# Tuning a minibinder against an NlpC/P60 protein

The target was an NlpC/P60 domain-containing protein from Actinomycetes.

Target sequence: MDFGHSGEASRVAARAPVSSAPVSGRAKVAVETALAQVGDAYIYGAEGPDSFDCSGLTSYAWSAAGVSLPRSSGDQAGVGTPVSASQLQPGDLVFYYDPISHVGMYIGNGQIVDAANPSAGVRATSLYSMPYSGAVRVG

Starting binder: MISYEEAIEKLEEALKEEDMLEFFKLVYIGIKNFPEEKERFFEANKIIEDEGRKMTPEERVEVVREILR

Computed backbone of the complex, before any changes:
């Protein structure tokens, strides 16, 4: 429909470009939901709708897409299908540290969204801003 | 080059402030700096990751003290 981008250059919450390959409708919902939370507060133990910790954010976003995730980042690393860094697609869960202790959602272009810490809140950051440990595809 | 005691004090401070990303980063650094203690770091990390949300900040600090001090 809108190949020339006529009239609609959205400035609503940072729109992650989906890859040129088809991405599931659930992954699109999860990414859009997570991006809508950028700027929200980090609170340890929180899982939405107003504040989040790392795995609370990923849980909240994927729940909006109809997928239930375990509560902790370590448990989330055990669900879905492992994905290599070179095959990441928006919506994939990305894990950090050893032992795995942090999770974010890949949003394309080498970036993730995560609920980081009290000073940063929910933010977008580089995929490799923290020690990468792996990724899974859940939807 | 921080001492083991200083590393543990930093872990406790991160837990008091509920800066969990800092806590987990300090565990990661602690494992690299004190490899003979790595199983204790793993244990503390796992308890906090699995149960920390149900604890008070003081209880989390006590986990670190029991396991790492």
């Amino acid at each position: 429909m809108d190949f020339g981008h006529s009239g609609e250059a959205s400035r609503v919450a940072a729109r992650a470009p989906v890859s040129s390959a088809p991405v599931s409708g659930r992954a699109k919902v999860a990414v859009e939901t997570a991006l809508a939370q950028v700027g929200d507060a980090y609170i340890y133990g929180a899982e939405g709708p107003d504040s989040f910790d790392c795995s609370g954010l990923t849980s909240y976003a994927w729940s909006a897409a109809g997928v239930s995730l375990p509560r902790s980042s370590g448990d989330q690393a055990g669900v879905g299908t492992p994905v290599s860094a070179s095959q990441l697609q928006p919506g994939d869960l990305v894990f950090y540290y050893d032992p795995i202790s942090h999770v974010g959602m890949y949003i394309g272009n080498g970036q993730i969204v995560d609920a980081a810490n009290p000073s940063a809140g929910v933010r977008a950051t580089s995929l490799y801003s923290m020690p990468y440990s792996g990724a899974v595809r859940v939807g | 080059m921080i001492s083991y005691e200083e590393a543990i004090e930093k872990l406790e401070e991160a837990l008091k402030e509920e800066d969990m990303l800092e806590f987990f980063k300090l565990v990661y650094i602690g494992i690299k700096n004190f490899p003979e203690e790595k199983e204790r770091f793993f244990e503390a990390n796992k308890i906090i990751e699995d149960e920390g949300r149900k604890m008070t900040p003081e209880e989390r600090v006590e986990v670190v003290r029991e396991i790492l001090r």

All structures and binding effects described here were computed rather than measured.

## Round 1: Positions 49 and 60

Replacing E with T at position 49 and R with Q at position 60 made the binder's predicted binding worse. In helix 3, E49 had hydrogen-bonded to target S73 and G74, while R60 in helix 4 lay against target Y44. The variant could not be placed reliably. Either shorter side chain may have fallen out of reach, and the starting design remained the current lead.

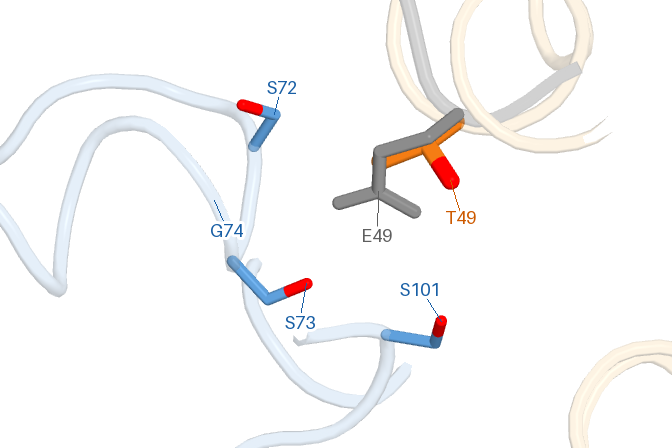
E to T at position 49, with the old side chain gray, the new one orange, and target S72, S73, G74 and S101 blue. In every panel, a dashed line is a polar contact in that particular model; some don't hold up in repeat predictions, and the text doesn't count them.

## Round 2: Positions 18 and 60

E to R at position 18 and R to V at position 60 were evaluated together, and the prediction was unfavorable. Binder loop residue E18 had only grazed the target, whereas R18 settled against target Y44. Meanwhile, V60 lost arginine's hold on that ring, a loss the new contact perhaps could not offset.

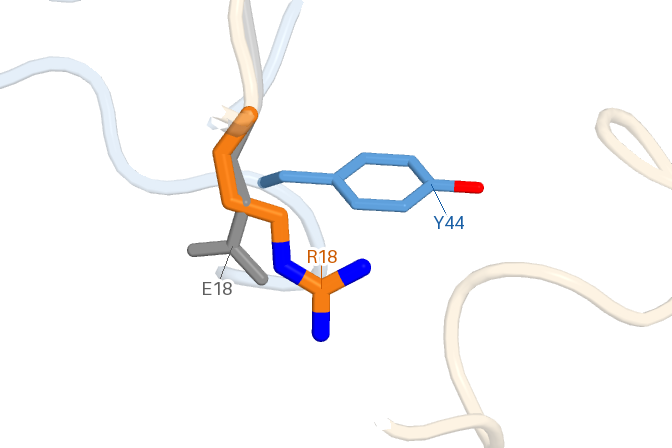
E to R at position 18, beside target Y44.

## Round 3: Position 34

Introducing F to L at position 34 raised the binder's predicted affinity. Neither side chain made lasting contact with the target from this loop, so the contacts did not explain the gain. The variant became the current lead.

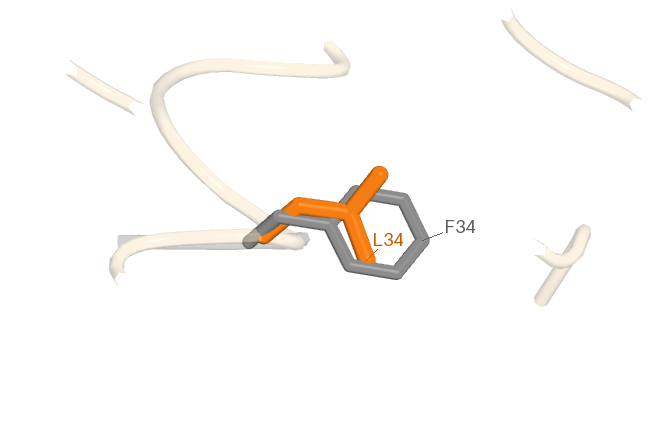
F to L at position 34, with no target residue near enough to draw.

## Round 4: Positions 21 and 49

Binding was modelled for L to F at position 21 with E to P at position 49, and the pair hurt it badly. In helix 2, L21 had nestled among target Y97, H102, A116 and M130, while E49 bonded to target S73. No dependable binding arrangement emerged. Phenylalanine may have crowded the pocket, or proline may have distorted helix 3.

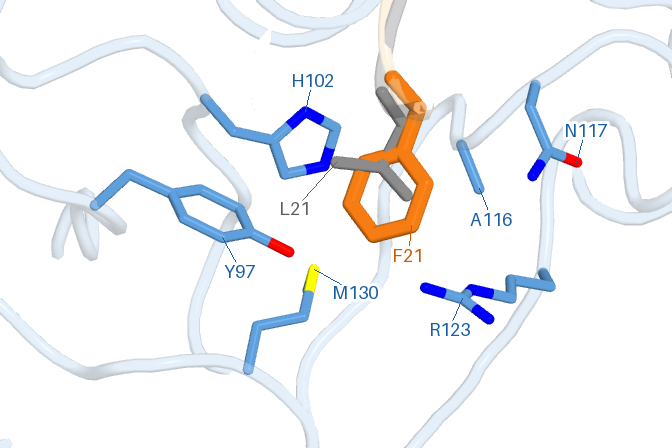
L to F at position 21, overlaid on the earlier pose among target Y97, H102, A116 and M130.

## Round 5: Positions 25 and 45

Predicted affinity after K to H at position 25 and N to H at position 45 was improved. H25 in helix 2 kept lysine's contact with target Y97. H45 in helix 3 preserved the packing against target P99 and the hydrogen bond to S101, and added a bond to the target's I100 backbone. That bond plausibly helped, although neither replacement was tested alone. Both were carried forward.

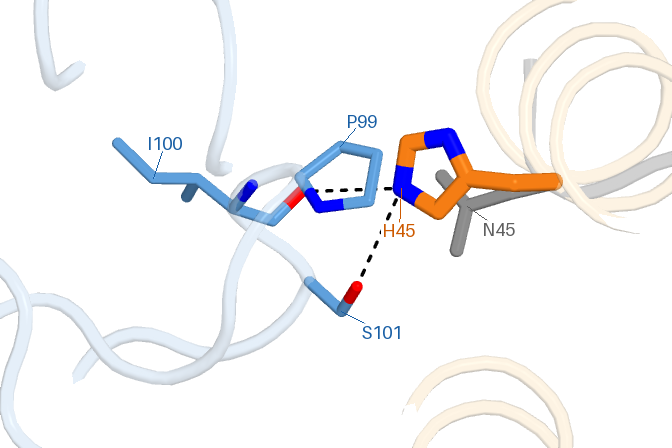
N to H at position 45, with target P99, I100 and S101.

## Round 6: Positions 20 and 28

Comparing M to F at position 20 plus Y to V at position 28 with the current lead gave the lead a large predicted advantage. From helix 2, M20 had touched target Y44, and Y28 had spanned target Y97 and P131. The variant's placement was uncertain, possibly because it lacked methionine's flexibility, tyrosine's reach or both.

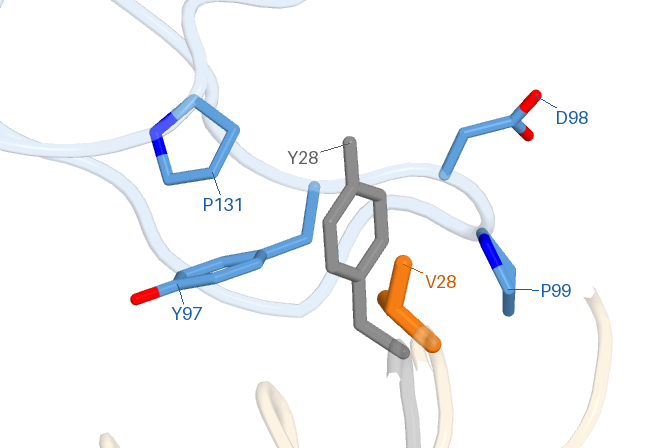
Y to V at position 28, near target Y97 and P131.

## Round 7: Positions 37 and 42

E to Y at position 37 with F to L at position 42 made the design bind better in the model. Loop position 37 had no stable target contact before or after, and L42 in helix 3 rested on target P99 as phenylalanine had. The contacts left the gain unexplained. Both replacements joined the current lead.

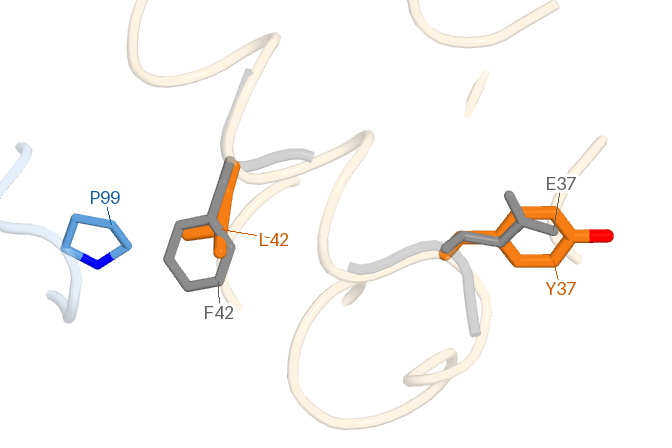
F to L at position 42 and E to Y at position 37, with target P99.

## Round 8: Position 25

H to P at position 25 was evaluated, and the computed verdict was strongly unfavorable. H25 had leaned on target Y97, but proline yielded no trustworthy complex. Lacking a backbone amide hydrogen, it probably disturbed helix 2, which carried much of the interface.

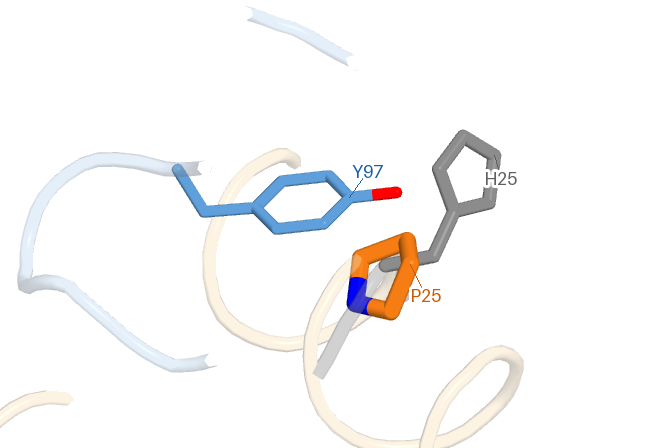
H to P at position 25, beside target Y97.

## Round 9: Positions 16 and 57

Introducing K to R at position 16 and P to A at position 57 left predicted affinity about the same. These sites, in helices 1 and 4, engaged the target steadily in neither design, which fitted the result. Neither replacement was kept.

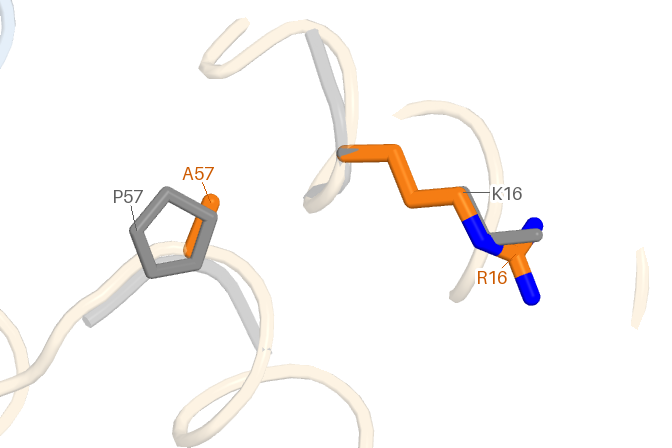
K to R at position 16 and P to A at position 57, with no target residue nearby.

## Round 10: Position 24

Binding was computed for F to L at position 24, which hurt it greatly. F24 in helix 2 had pressed against target S101, and the leucine variant found no convincing fit. Hydrophobicity alone seemed insufficient, so the ring's size or flat face may have mattered.

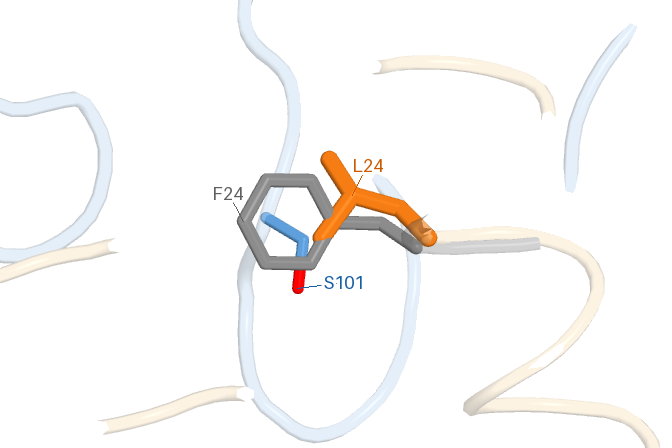
F to L at position 24, beside target S101.

## Round 11: Positions 19 and 20

Expected affinity after D to F at position 19 and M to F at position 20 was sharply reduced. Binder loop residue D19 had lain against target N117 and P118, and M20 against target Y44. The variant could not be positioned with confidence. The new rings may have been too bulky, though their effects could not be separated.

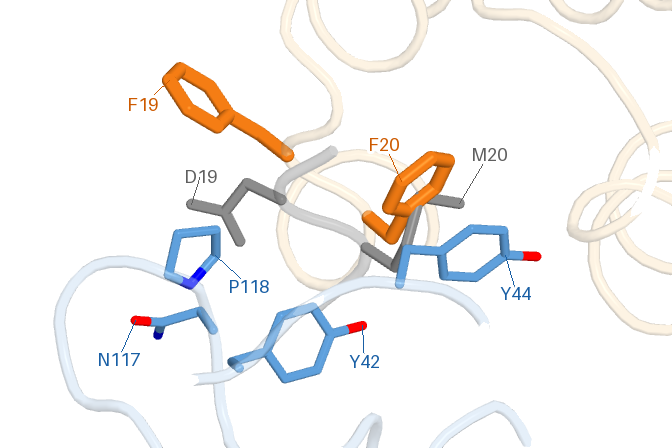
D to F at position 19 and M to F at position 20, with target Y42, Y44, N117 and P118.

## Round 12: Position 53

Between R to N at position 53 and the current lead, the prediction heavily favored the lead. From helix 3, R53 had packed against target Y44, G45 and R71, formed a salt bridge with target D53 and hydrogen-bonded to target S55. The short, neutral asparagine made only a backbone hydrogen bond with Y44. Binder H45 and E49 also lost their bonds to the target backbone at I100 and G74, suggesting that arginine anchored the helix.

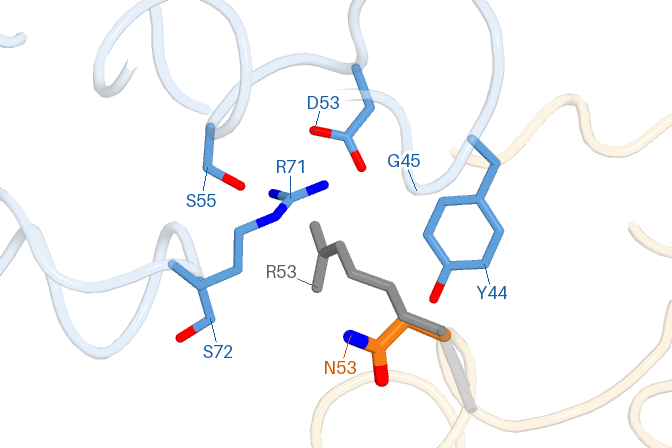
R to N at position 53, among target Y44, D53, S55 and R71.

## Round 13: Positions 42 and 53

L to F at position 42 with R to K at position 53 made modelled binding far worse. The restored F42 still met target P99. K53 retained arginine's packing partners but lost the salt bridge to target D53 and the hydrogen bond to S55, a likely contributor to the drop.

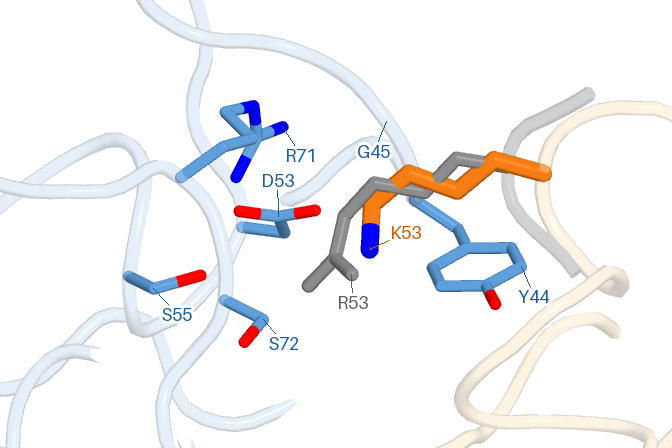
R to K at position 53, with target Y44, D53, S55 and R71.

## Round 14: Positions 45 and 49

H to N at position 45 and E to L at position 49 were assessed together, and the prediction was unfavorable. N45 merely brushed target P99 and S101, giving up histidine's hydrogen bonds. L49 touched target S101, but its nonpolar side chain could not replace glutamate's bonds to S73 and G74. Either loss could have contributed.

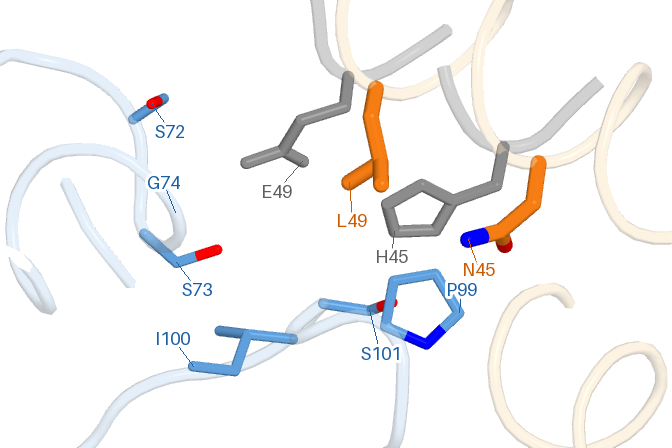
H to N at position 45 and E to L at position 49, near target S73, G74, P99, I100 and S101.

## Round 15: Position 20

Introducing M to W at position 20 greatly lowered predicted affinity. Methionine had fitted against target Y44, whereas tryptophan gave no reliable placement. Together with the phenylalanine variants, this suggested that the site needed a slim, flexible chain.

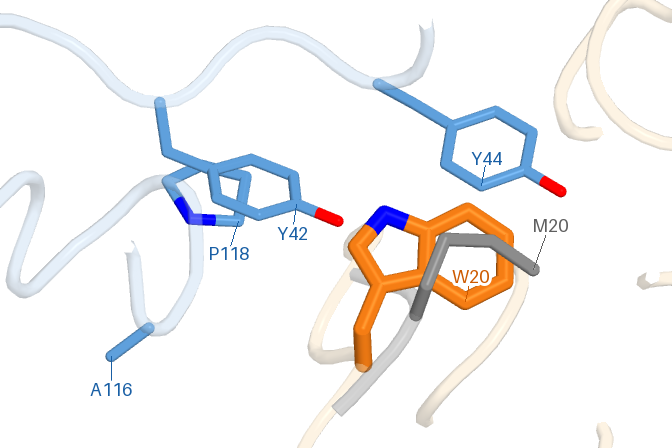
M to W at position 20, among target Y42, Y44, A116 and P118.

## Round 16: Position 53

Binding was modelled for R to K at position 53 alone, which hurt it. Lysine again kept the packing and stayed near positively charged target R71, but missed target D53 and S55. Charge alone apparently could not substitute for arginine's broad hydrogen-bonding group. The drop was milder than in round 13, suggesting that L42 was preferable to F42, at least alongside K53.

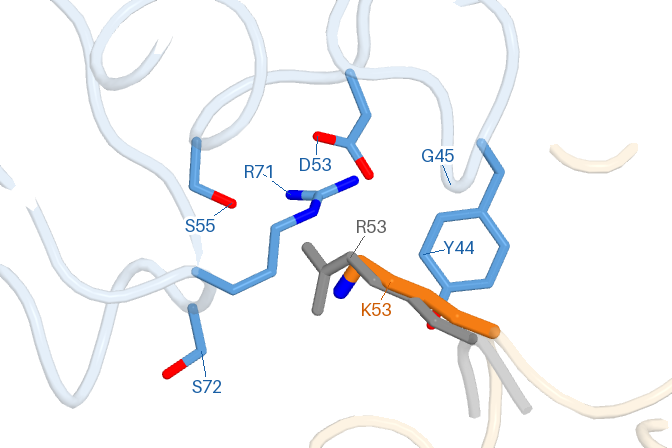
R to K at position 53, near target Y44, G45, D53, S55 and R71.

## Round 17: Position 28

Computed affinity after Y to V at position 28 was greatly reduced. Valine still touched target Y97 but no longer reached P131, and binder D19 lost contact with target N117. Tyrosine's span probably helped seat the binder, and its removal was damaging even without the accompanying replacement from round 6.

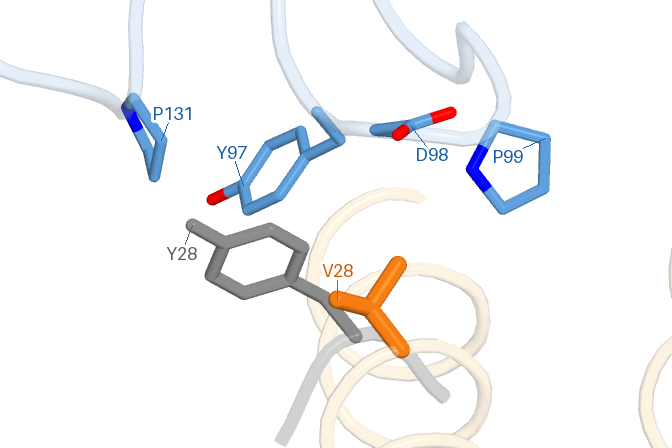
Y to V at position 28, with target Y97, D98, P99 and P131.

## The resulting design

The best design came from round 7 and was predicted to bind far better than the start. It carried K to H at position 25, F to L at 34, E to Y at 37, F to L at 42 and N to H at 45.

Final binder: MISYEEAIEKLEEALKEEDMLEFFHLVYIGIKNLPEYKERFLEAHKIIEDEGRKMTPEERVEVVREILR

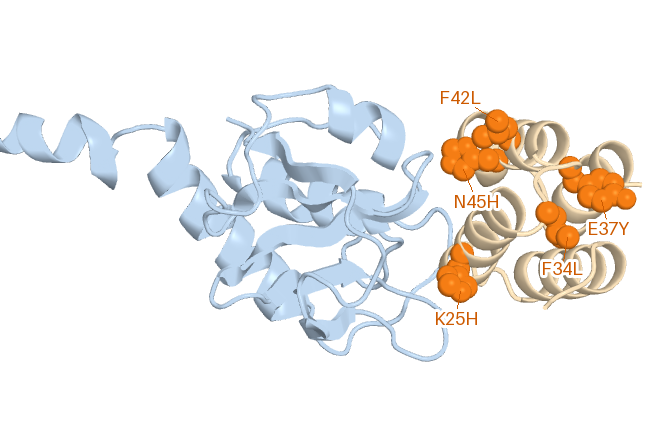
The final complex, with the target pale blue, the binder pale orange and side chains differing from the start as orange spheres.

## What this target wanted

On binder helix 2, the predictions favored closely matched shapes: flexible M20 against target Y44, compact L21 in the pocket around target H102 and M130, aromatic F24 against target S101, and Y28 spanning target Y97 and P131.

On helix 3, they favored polar groups with the right reach: above all R53 for target D53 and S55, and probably H45 for target I100 and S101, and E49 for target S73 and G74. Binder D19, H25, L42 and R60 completed the interface. Evidence for positions 19, 21, 42, 45, 49 and 60 came only from paired replacements, and the benefit of L34 remained unexplained.

The predictions argued against proline in helices 2 and 3, bulky rings at position 20, smaller aliphatic side chains at 24 or 28, and giving up arginine at 53, even for lysine.